# Mutational analysis of an antibody Fv against a DUF4258 protein

The target was a DUF4258 domain-containing protein from Actinomycetes: MRIRVTRSARKYRIGNGHIIAALVSADAPIIDGDARTYVGVDDRGVALEIVVVPDDRRPGGWAVIHAMPTSYRIRSVGGEHREG

The starting Fv, numbered sequentially along each chain, was: VH: EVQLVESGPGLVKPSETLSLTCTVSRFSISDYSLTWIRQPPGKGLEWIGGIRPSGRTYYSSWAKSRVTISVDTSKNQFSLKLSSVTAADTAVYYCARGGEDGYSEDYKFDLWGQGTLVTVSS VL: DIQMTQSPSSLSASVGDRVTITCQSIKSLRHNLVGWYQQKPGKAPKLLIYEADTLQSGVPSRFSGSGSGTDFTLTISSLQPEDFATYYCAGYDLSSSVVTFGQGTKVEIK

Predicted structure:
């Protein structure tokens, strides 16, 4: 899998090596159109949510558009919420 | 300095094809998703569709059967053709640039042309 | 295509007021790919917020965005005279590659 990490994937400042490690360890992705969502544990033991799409710049490659620790998923504080 | 400029006929007859060109300066159209958006007078924004650096086009559901978006990289231009126009197609037409990272920034329109009014009238 | 419903359709407020505009997607936008745009009469729209809560460069810090899933909010913490405009959200559905604008919210300054 040839992978490019995009600017949007850097929002949570996860290093490229950690992203790759989590992708290698991840189970089957959730597929949504061209997008693939992986959850995997990186080389530090941190669970990451990673989204990839086909790379516009490199045919046959993939672009990471989102990489976030799963612990960062927080419920809305400004409104009503329900148990997840 | 204006970086995107829409051009084309301001008046189009019903049933004909509306044809617009966006001329781009100061950046390469090969590096960004490129988009057409319209706004009927006094109404809201309506996304038409765009083209990614890969050449793949994507359209709103209403546009799929009527719209062709294409690029001419040698002139740094991209274009819109909208077939079989009616009065409902009267609008200000904008070209816009999406982000440089494709999919995740296809909605991030950080540069816009000034817009050009196209009127569909007999 | 996804549907984006903005509310209110218009509002009037005084300088210094906190203004909140909401946008609701019929479908959950898993990666919060929502932008907010300001448009003044006779002008092209200007990007304010992207990815639900990220402030575009050069935009005043009184603008902020929030939300996830189906519910997204633009907030102006202290309304200024230059903030008289119409505001639009734009939602992006990765599965269909479709962008949809909300209907717009006109903000009038008293």
């Amino acid at each position: 899998m040839r992978i490019r990490v995009t600017r949007s994937a850097r929002k949570y400042r996860i290093g490229n090596g950690h992203i790759i490690a989590a992708l290698v360890s991840a189970d089957a992705p959730i597929i949504d159109g061209d997008a693939r969502t992986y959850v995997g544990v990186d080389d530090r033991g941190v669970a990451l949510e990673i989204v990839v799409v086909p790379d516009d710049r490199r045919p046959g490659g993939w672009a990471v558009i989102h990489a976030m620790p799963t612990s960062y998923r927080i419920r809305s504080v400004g409104g009503e919420h329900r148990e997840g | 300095e204006v970086q995107l400029v829409e051009s084309g006929p301001g008046l189009v007859k019903p049933s004909e094809t509306l044809s617009l060109t966006c001329t781009v300066s100061r950046f390469s159209i090969s590096d960004y998703s490129l988009t057409w958006i319209r706004q009927p007078p006094g109404k809201g924004l309506e996304w038409i569709g765009g083209i990614r650096p890969s050449g793949r086009t994507y359209y709103s559901s209403w546009a799929k059967s009527r719209v062709t978006i294409s690029v001419d990289t040698s002139k740094n231009q991209f274009s819109l053709k909208l077939s079989s126009v009616t009065a409902a197609d009267t609008a200000v037409y904008y070209c816009a640039r999406g982000g440089e990272d494709g999919y995740s920034e296809d909605y991030k329109f950080d540069l816009w042309g000034q817009g050009t009014l196209v009127t569909v009238s007999s | 295509d996804i549907q984006m419903t903005q509310s209110p359709s218009s509002l009037s407020a005084s300088v210094g007021d906190r203004v909140t505009i909401t946008c609701q997607s019929i479908k959950s936008l898993r990666h919060n790919l929502v932008g907010w745009y300001q448009q003044k009469p006779g002008k092209a729209p200007k990007l304010l917020i992207y990815e639900a809560d990220t402030l575009q460069s050069g935009v005043p810090s009184r603008f902020s965005g929030s939300g996830s899933g189906t519910d997204f909010t633009l907030t102006i913490s202290s309304l200024q005279p230059e903030d008289f405009a119409t505001y639009y959200c734009a939602g992006y559905d990765l599965s269909s590659s479709v962008v949809t604008f909300g209907q717009g919210t006109k903000v009038e300054i008293k």

All structures and mutational effects were predicted by computation, and none was measured experimentally.

## 1. Heavy S54->R

Heavy S54, in CDR-H2, only grazed target D56, and its mutation to arginine was predicted to be neutral. The arginine hydrogen-bonded to the backbone of target D56 and lay against D56 and P59, but these added contacts brought no evident advantage. Serine was kept.

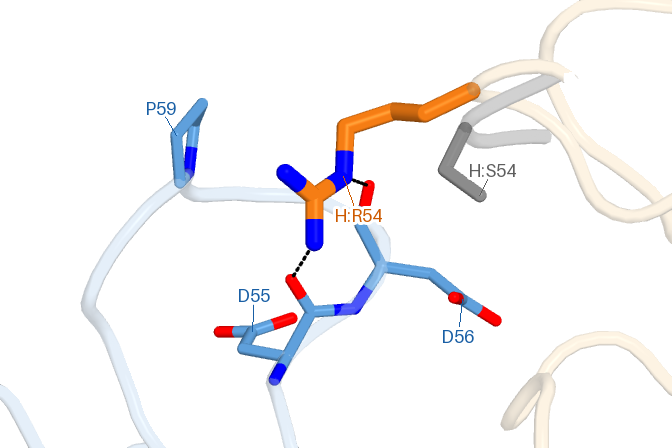
Heavy S54->R with target D55, D56 and P59; the old side chain is gray, the new one orange and the target residues blue. These views use one predicted model apiece and draw its polar contacts as dashes; some don't hold up in repeat predictions, and the text doesn't count them.

## 2. Light H31->L

Leucine replaced light H31, a CDR-L1 residue resting on V51 in a target strand. Predicted affinity rose sharply, and the mutant became the best design so far. Leucine contacted both target V51 and H66, while light R30 gained a backbone hydrogen bond with target R73. An aliphatic side chain probably suited this largely nonpolar patch better than the polar imidazole.

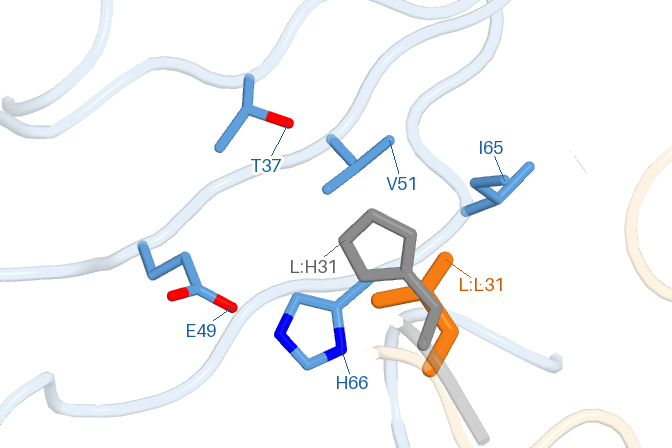
Light H31->L with target T37, E49, V51, I65 and H66.

## 3. Heavy R56->G

Heavy R56, in CDR-H2, formed a salt bridge with target D34 and was mutated to glycine. The mutant was a far poorer predicted binder. Glycine made no lasting contact, and light R30 and E51 also lost interactions. Removal of the charge pair probably contributed, perhaps along with greater loop flexibility.

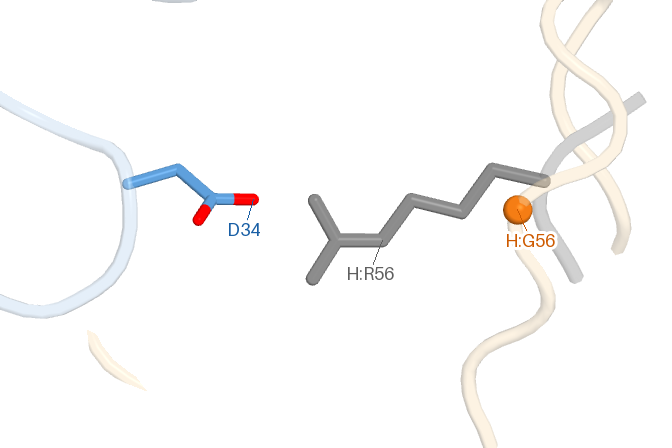
Heavy R56->G with target D34.

## 4. Light L94->V

In CDR-L3, light L94 sat against target A35 and I65. Shortening it to valine was predicted to be deleterious. Valine still touched I65 but no longer A35, suggesting that leucine's length was needed to span the two strand residues.

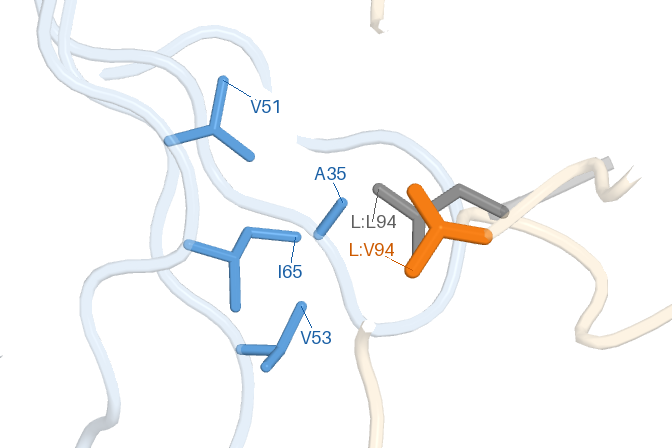
Light L94->V with target A35, V51, V53 and I65.

## 5. Heavy S54->A

Alanine was substituted for heavy S54, which brushed target D56. The mutant underperformed the best design so far in silico. Alanine made the same marginal contact, and heavy R52 even gained a salt bridge with target D56, so the contacts did not explain the decline.

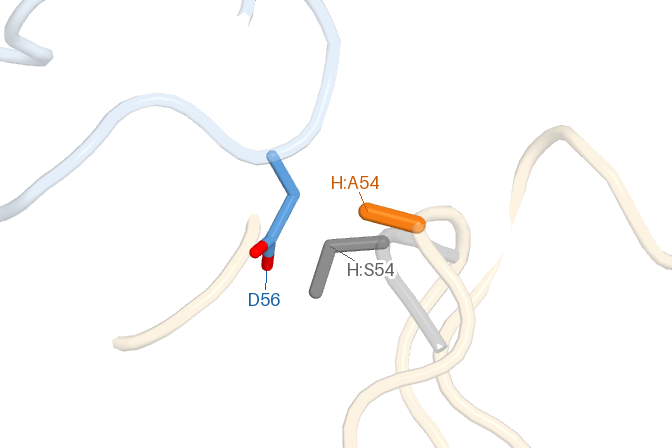
Heavy S54->A with target D56.

## 6. Heavy S104->L

Heavy S104, in CDR-H3, hydrogen-bonded to S8 in a target helix and touched target I65. With leucine in its place, predicted affinity fell steeply. The complex could not be modelled reliably, but the position plausibly required a small polar side chain.

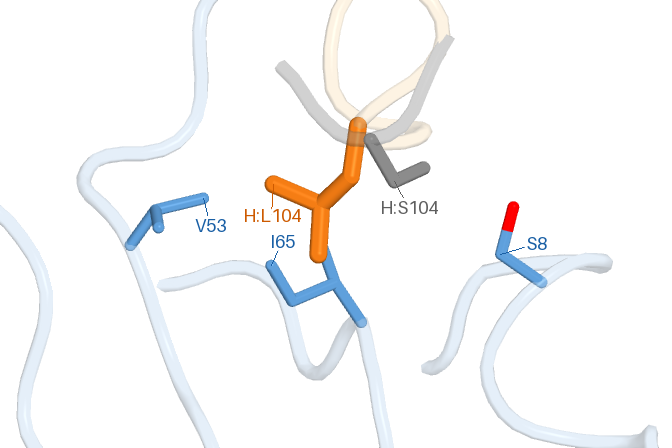
Heavy S104->L, laid onto the earlier design's pose, with target S8, V53 and I65.

## 7. Heavy D31->N with light L29->E, L31->G and D53->E

Four residues were mutated together. Heavy D31 (CDR-H1) had grazed target R57, and light L29 (CDR-L1) had no stable target contact. Light L31 had covered target V51 and H66, while light D53 (CDR-L2) had formed a salt bridge with target K11. The combination was predicted to be strongly deleterious, and no dependable binding mode emerged. Loss of light L31 was a plausible cause, although its effect was not isolated.

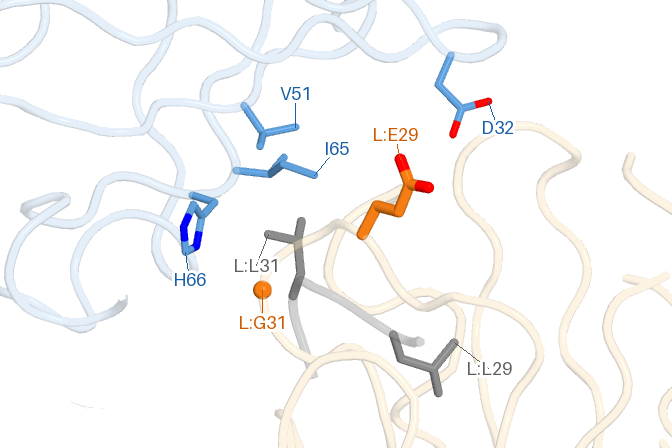
Light L31->G and L29->E with target D32, V51, I65 and H66.

## 8. Light R30->I

Isoleucine replaced light R30 of CDR-L1, which had a salt bridge with target E49 and a backbone hydrogen bond with the like-charged target R73. Predicted affinity was essentially unchanged, and arginine was retained. Isoleucine settled against target D32 and V51 in a shifted pose that also rearranged the CDR-H2 contacts. Gains and losses may have cancelled.

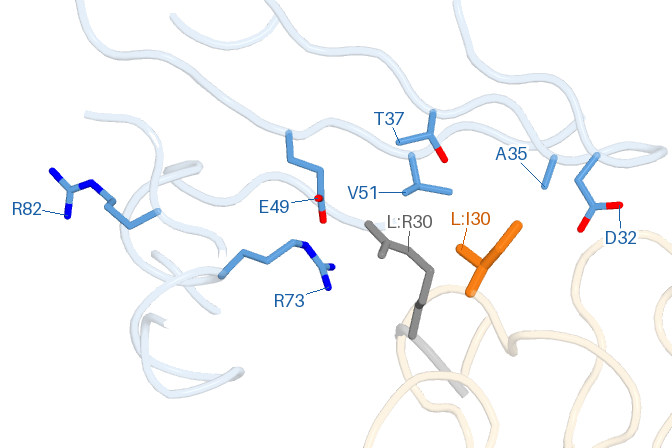
Light R30->I with target D32, E49, V51, R73 and nearby residues.

## 9. Heavy D101->S

Heavy D101, in CDR-H3, lay against target T6 and R7 and hydrogen-bonded to R7 and S8. Its mutation to serine was predicted to be neutral and was not adopted. Serine only skimmed these residues, while light R30 gained a hydrogen bond to target T37. The aspartate's bonds may have done little more than repay the cost of desolvating its charge.

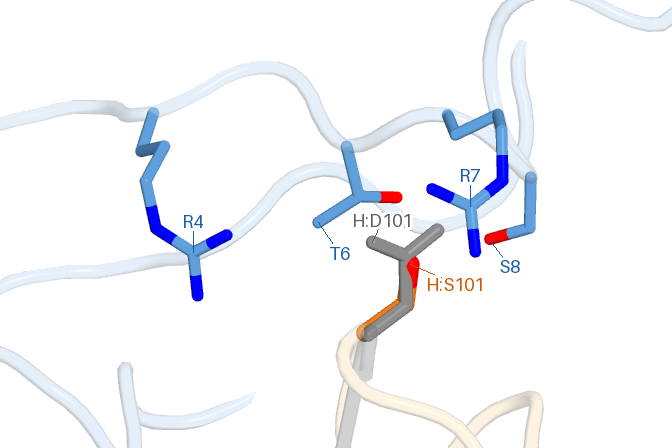
Heavy D101->S with target R4, T6, R7 and S8.

## 10. Heavy E105->W

Tryptophan was introduced at heavy E105, a CDR-H3 residue salt-bridged to target R7. The mutant outperformed its parent in silico and became the best design so far. The indole lay against target R7 and S8, and hydrogen bonds appeared from heavy S54 to target D56 and from light R30 to target T37. Broad aromatic contact with the helix was probably worth more than the charge pair.

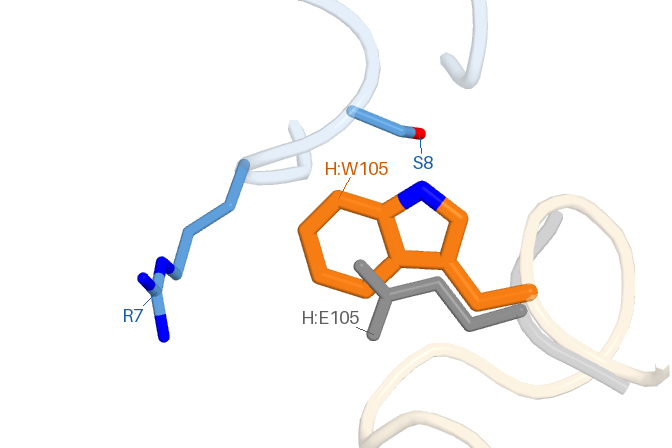
Heavy E105->W with target R7 and S8.

## 11. Heavy Y103->N

Heavy Y103, in CDR-H3, hydrogen-bonded to target D34 and packed against D34, V53 and P54. Predicted affinity fell when it was mutated to asparagine. The smaller residue touched target V53 and bonded to the backbone of P54, but it lost D34, which may explain the decline in this background.

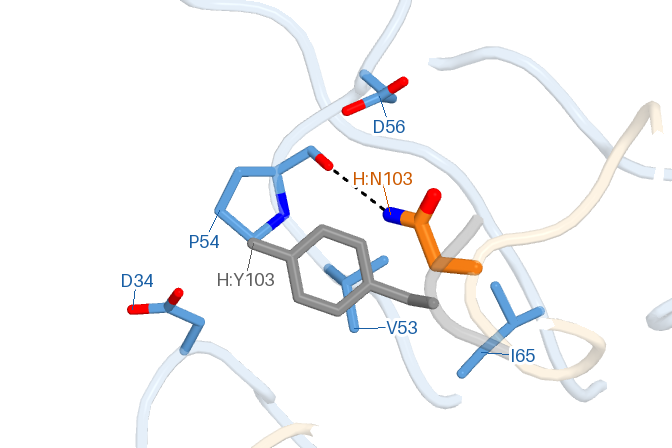
Heavy Y103->N with target D34, V53, P54, D56 and I65.

## 12. Light L31->V

Light L31, in contact with target V51 and H66, was changed to valine. This mutant was a poorer predicted binder. Valine kept both partners, so the contacts alone gave no explanation, although the shorter, beta-branched side chain may have filled the site less well.

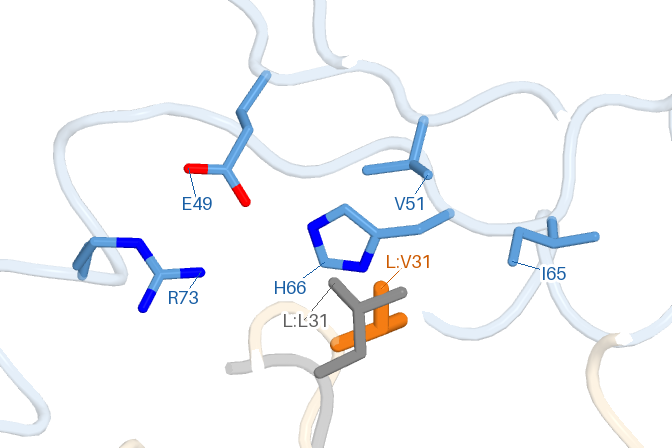
Light L31->V with target E49, V51, I65, H66 and R73.

## 13. Light L94->T

Threonine replaced light L94, which spanned target A35 and I65. The mutant underperformed by a wide margin in silico. Threonine held no persistent contact, and the pose shifted. Together with the valine mutant, this suggested that both length and hydrophobicity mattered here.

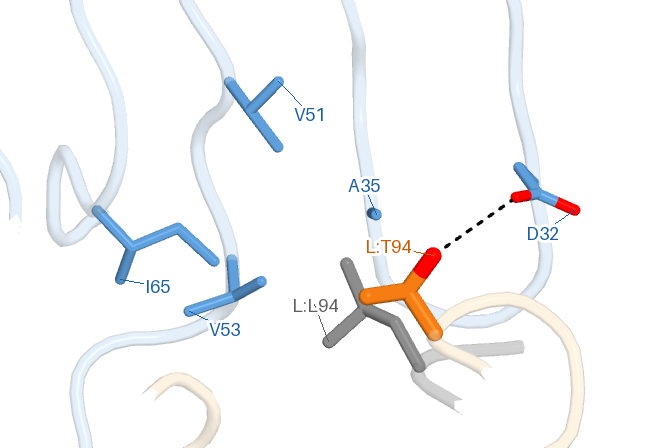
Light L94->T with target D32, A35, V51, V53 and I65.

## 14. Heavy G99->L

Heavy G99, in CDR-H3, had no regular contact with the target. Its mutation to leucine was predicted to be highly deleterious. Leucine scarcely reached target R7, the Fv moved, and light R30 lost its bond with target R73. Glycine may have allowed a loop shape that a bulky residue could not.

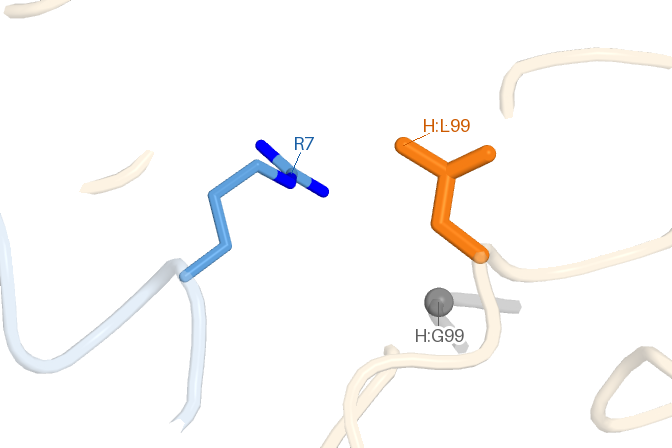
Heavy G99->L with target R7.

## 15. Heavy G102->F and Y103->D with light L31->R and E51->M

Before these four mutations, heavy G102 (CDR-H3) brushed target D56, and heavy Y103 engaged target D34, V53 and P54. Light L31 covered target V51 and H66, and light E51 (CDR-L2) had a backbone hydrogen bond with target K11. Predicted affinity dropped sharply.

In an altered pose, heavy F102 met target R4, heavy D103 formed a salt bridge with target R7, light R31 bonded to target I65 and H66, and light M51 grazed target S8 and K11. Heavy S104 lost target S8 and I65, and heavy D101 approached the like-charged target D55 and D56. The rearrangement probably cost more than the new contacts supplied, but no single mutation could be blamed.

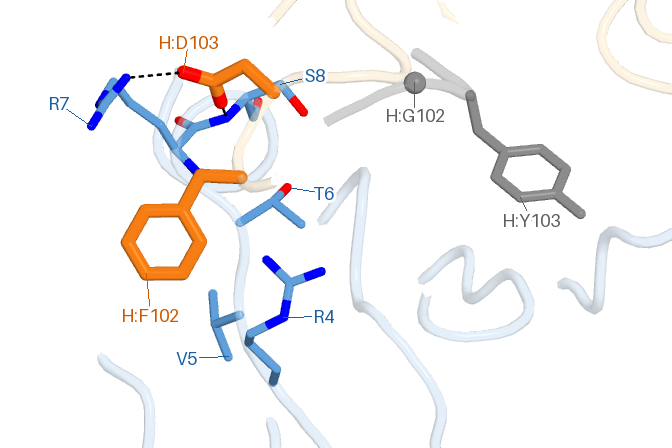
Heavy Y103->D and G102->F, with the old binder laid onto the new pose, beside target R4 through S8.

## 16. Heavy R56->E

Heavy R56, by now only in marginal contact with target D34, was mutated to glutamate. The charge reversal gave a poorer predicted binder. It placed a carboxylate near target D34, and heavy S54 lost its hydrogen bond to target D56. As with the glycine mutant, a preference for positive charge seemed likely.

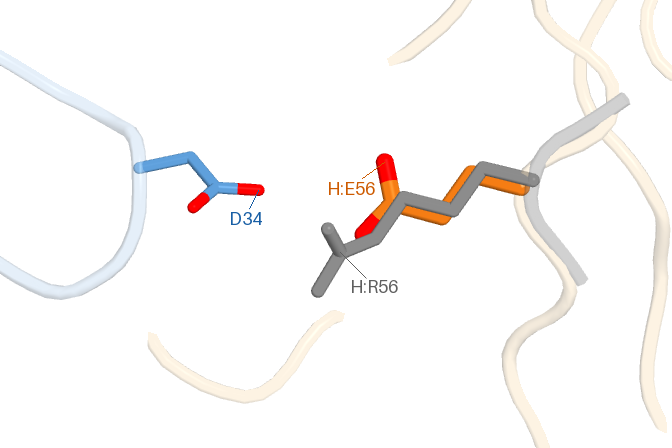
Heavy R56->E with target D34.

## 17. Heavy Y103->N and D106->P with light L33->P and D53->E

Of the four residues mutated, heavy Y103 had contacted target D34, V53 and P54, and light D53 had paired with target K11. Heavy D106 (CDR-H3) and light L33 (CDR-L1) had no sustained target contact. The combination was predicted to be beneficial and became the best design so far.

Heavy N103 now hydrogen-bonded to target R4, D56 and the backbone of P54, and touched A63. Neither proline engaged the target, and light E53 lost the salt bridge and lay near the like-charged target E83. Because heavy Y103->N alone had underperformed, the gain apparently depended on at least one accompanying mutation. The prolines may have reshaped the loops, but their contribution was not isolated.

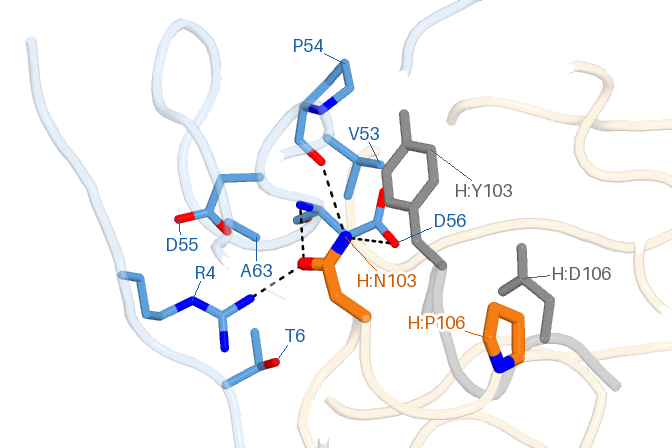
Heavy Y103->N and D106->P, with the old binder laid onto the new pose, beside target R4, P54, D56, A63 and nearby residues.

## 18. Heavy S104->T

Threonine replaced heavy S104, which now hydrogen-bonded to target T6 and S8 and to the backbone of R7 and S8. The mutant was a much poorer predicted binder. Threonine still touched target S8 but made none of these bonds. Its extra methyl group probably displaced the hydroxyl, consistent with the intolerance of leucine here.

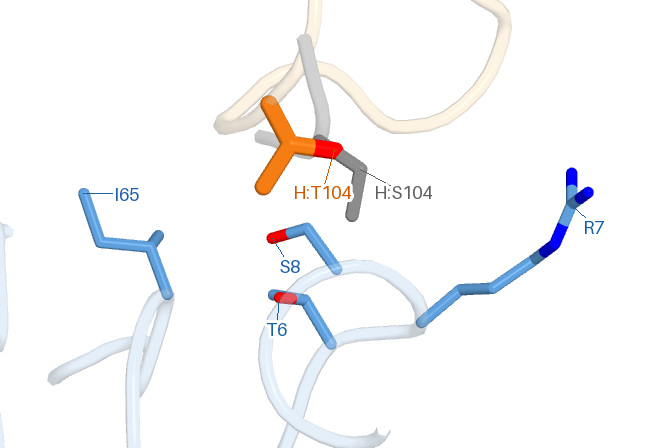
Heavy S104->T with target T6, R7, S8 and I65.

## The final design and the target's preferences

Mutant 17 was the best design overall and a far better predicted binder than the starting Fv, with a confidently modelled interface. It carried heavy Y103->N, E105->W and D106->P, and light H31->L, L33->P and D53->E.

Its sequence was: VH: EVQLVESGPGLVKPSETLSLTCTVSRFSISDYSLTWIRQPPGKGLEWIGGIRPSGRTYYSSWAKSRVTISVDTSKNQFSLKLSSVTAADTAVYYCARGGEDGNSWPYKFDLWGQGTLVTVSS VL: DIQMTQSPSSLSASVGDRVTITCQSIKSLRLNPVGWYQQKPGKAPKLLIYEAETLQSGVPSRFSGSGSGTDFTLTISSLQPEDFATYYCAGYDLSSSVVTFGQGTKVEIK

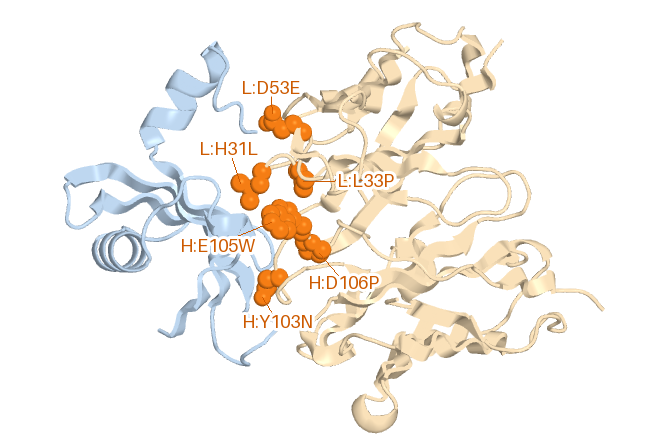
The final complex, with the target pale blue, the binder pale orange and side chains that differ from the start as orange spheres.

The predictions favored leucine at light 31 and 94, covering target strand residues A35, V51, I65 and H66. At target helix residues R7 and S8, they favored a small, hydrogen-bonding serine at heavy 104 beside tryptophan at heavy 105. Arginine was preferred at heavy 56, near target D34, and glycine at heavy 99. Asparagine at heavy 103 was favored only as part of its four-mutation set.

Light 30 tolerated isoleucine, heavy 101 tolerated serine, and heavy 54 accepted arginine but not alanine. The predictions disfavored shorter or polar replacements for the two leucines, added bulk at heavy 99 or 104, and loss of the positive charge at heavy 56.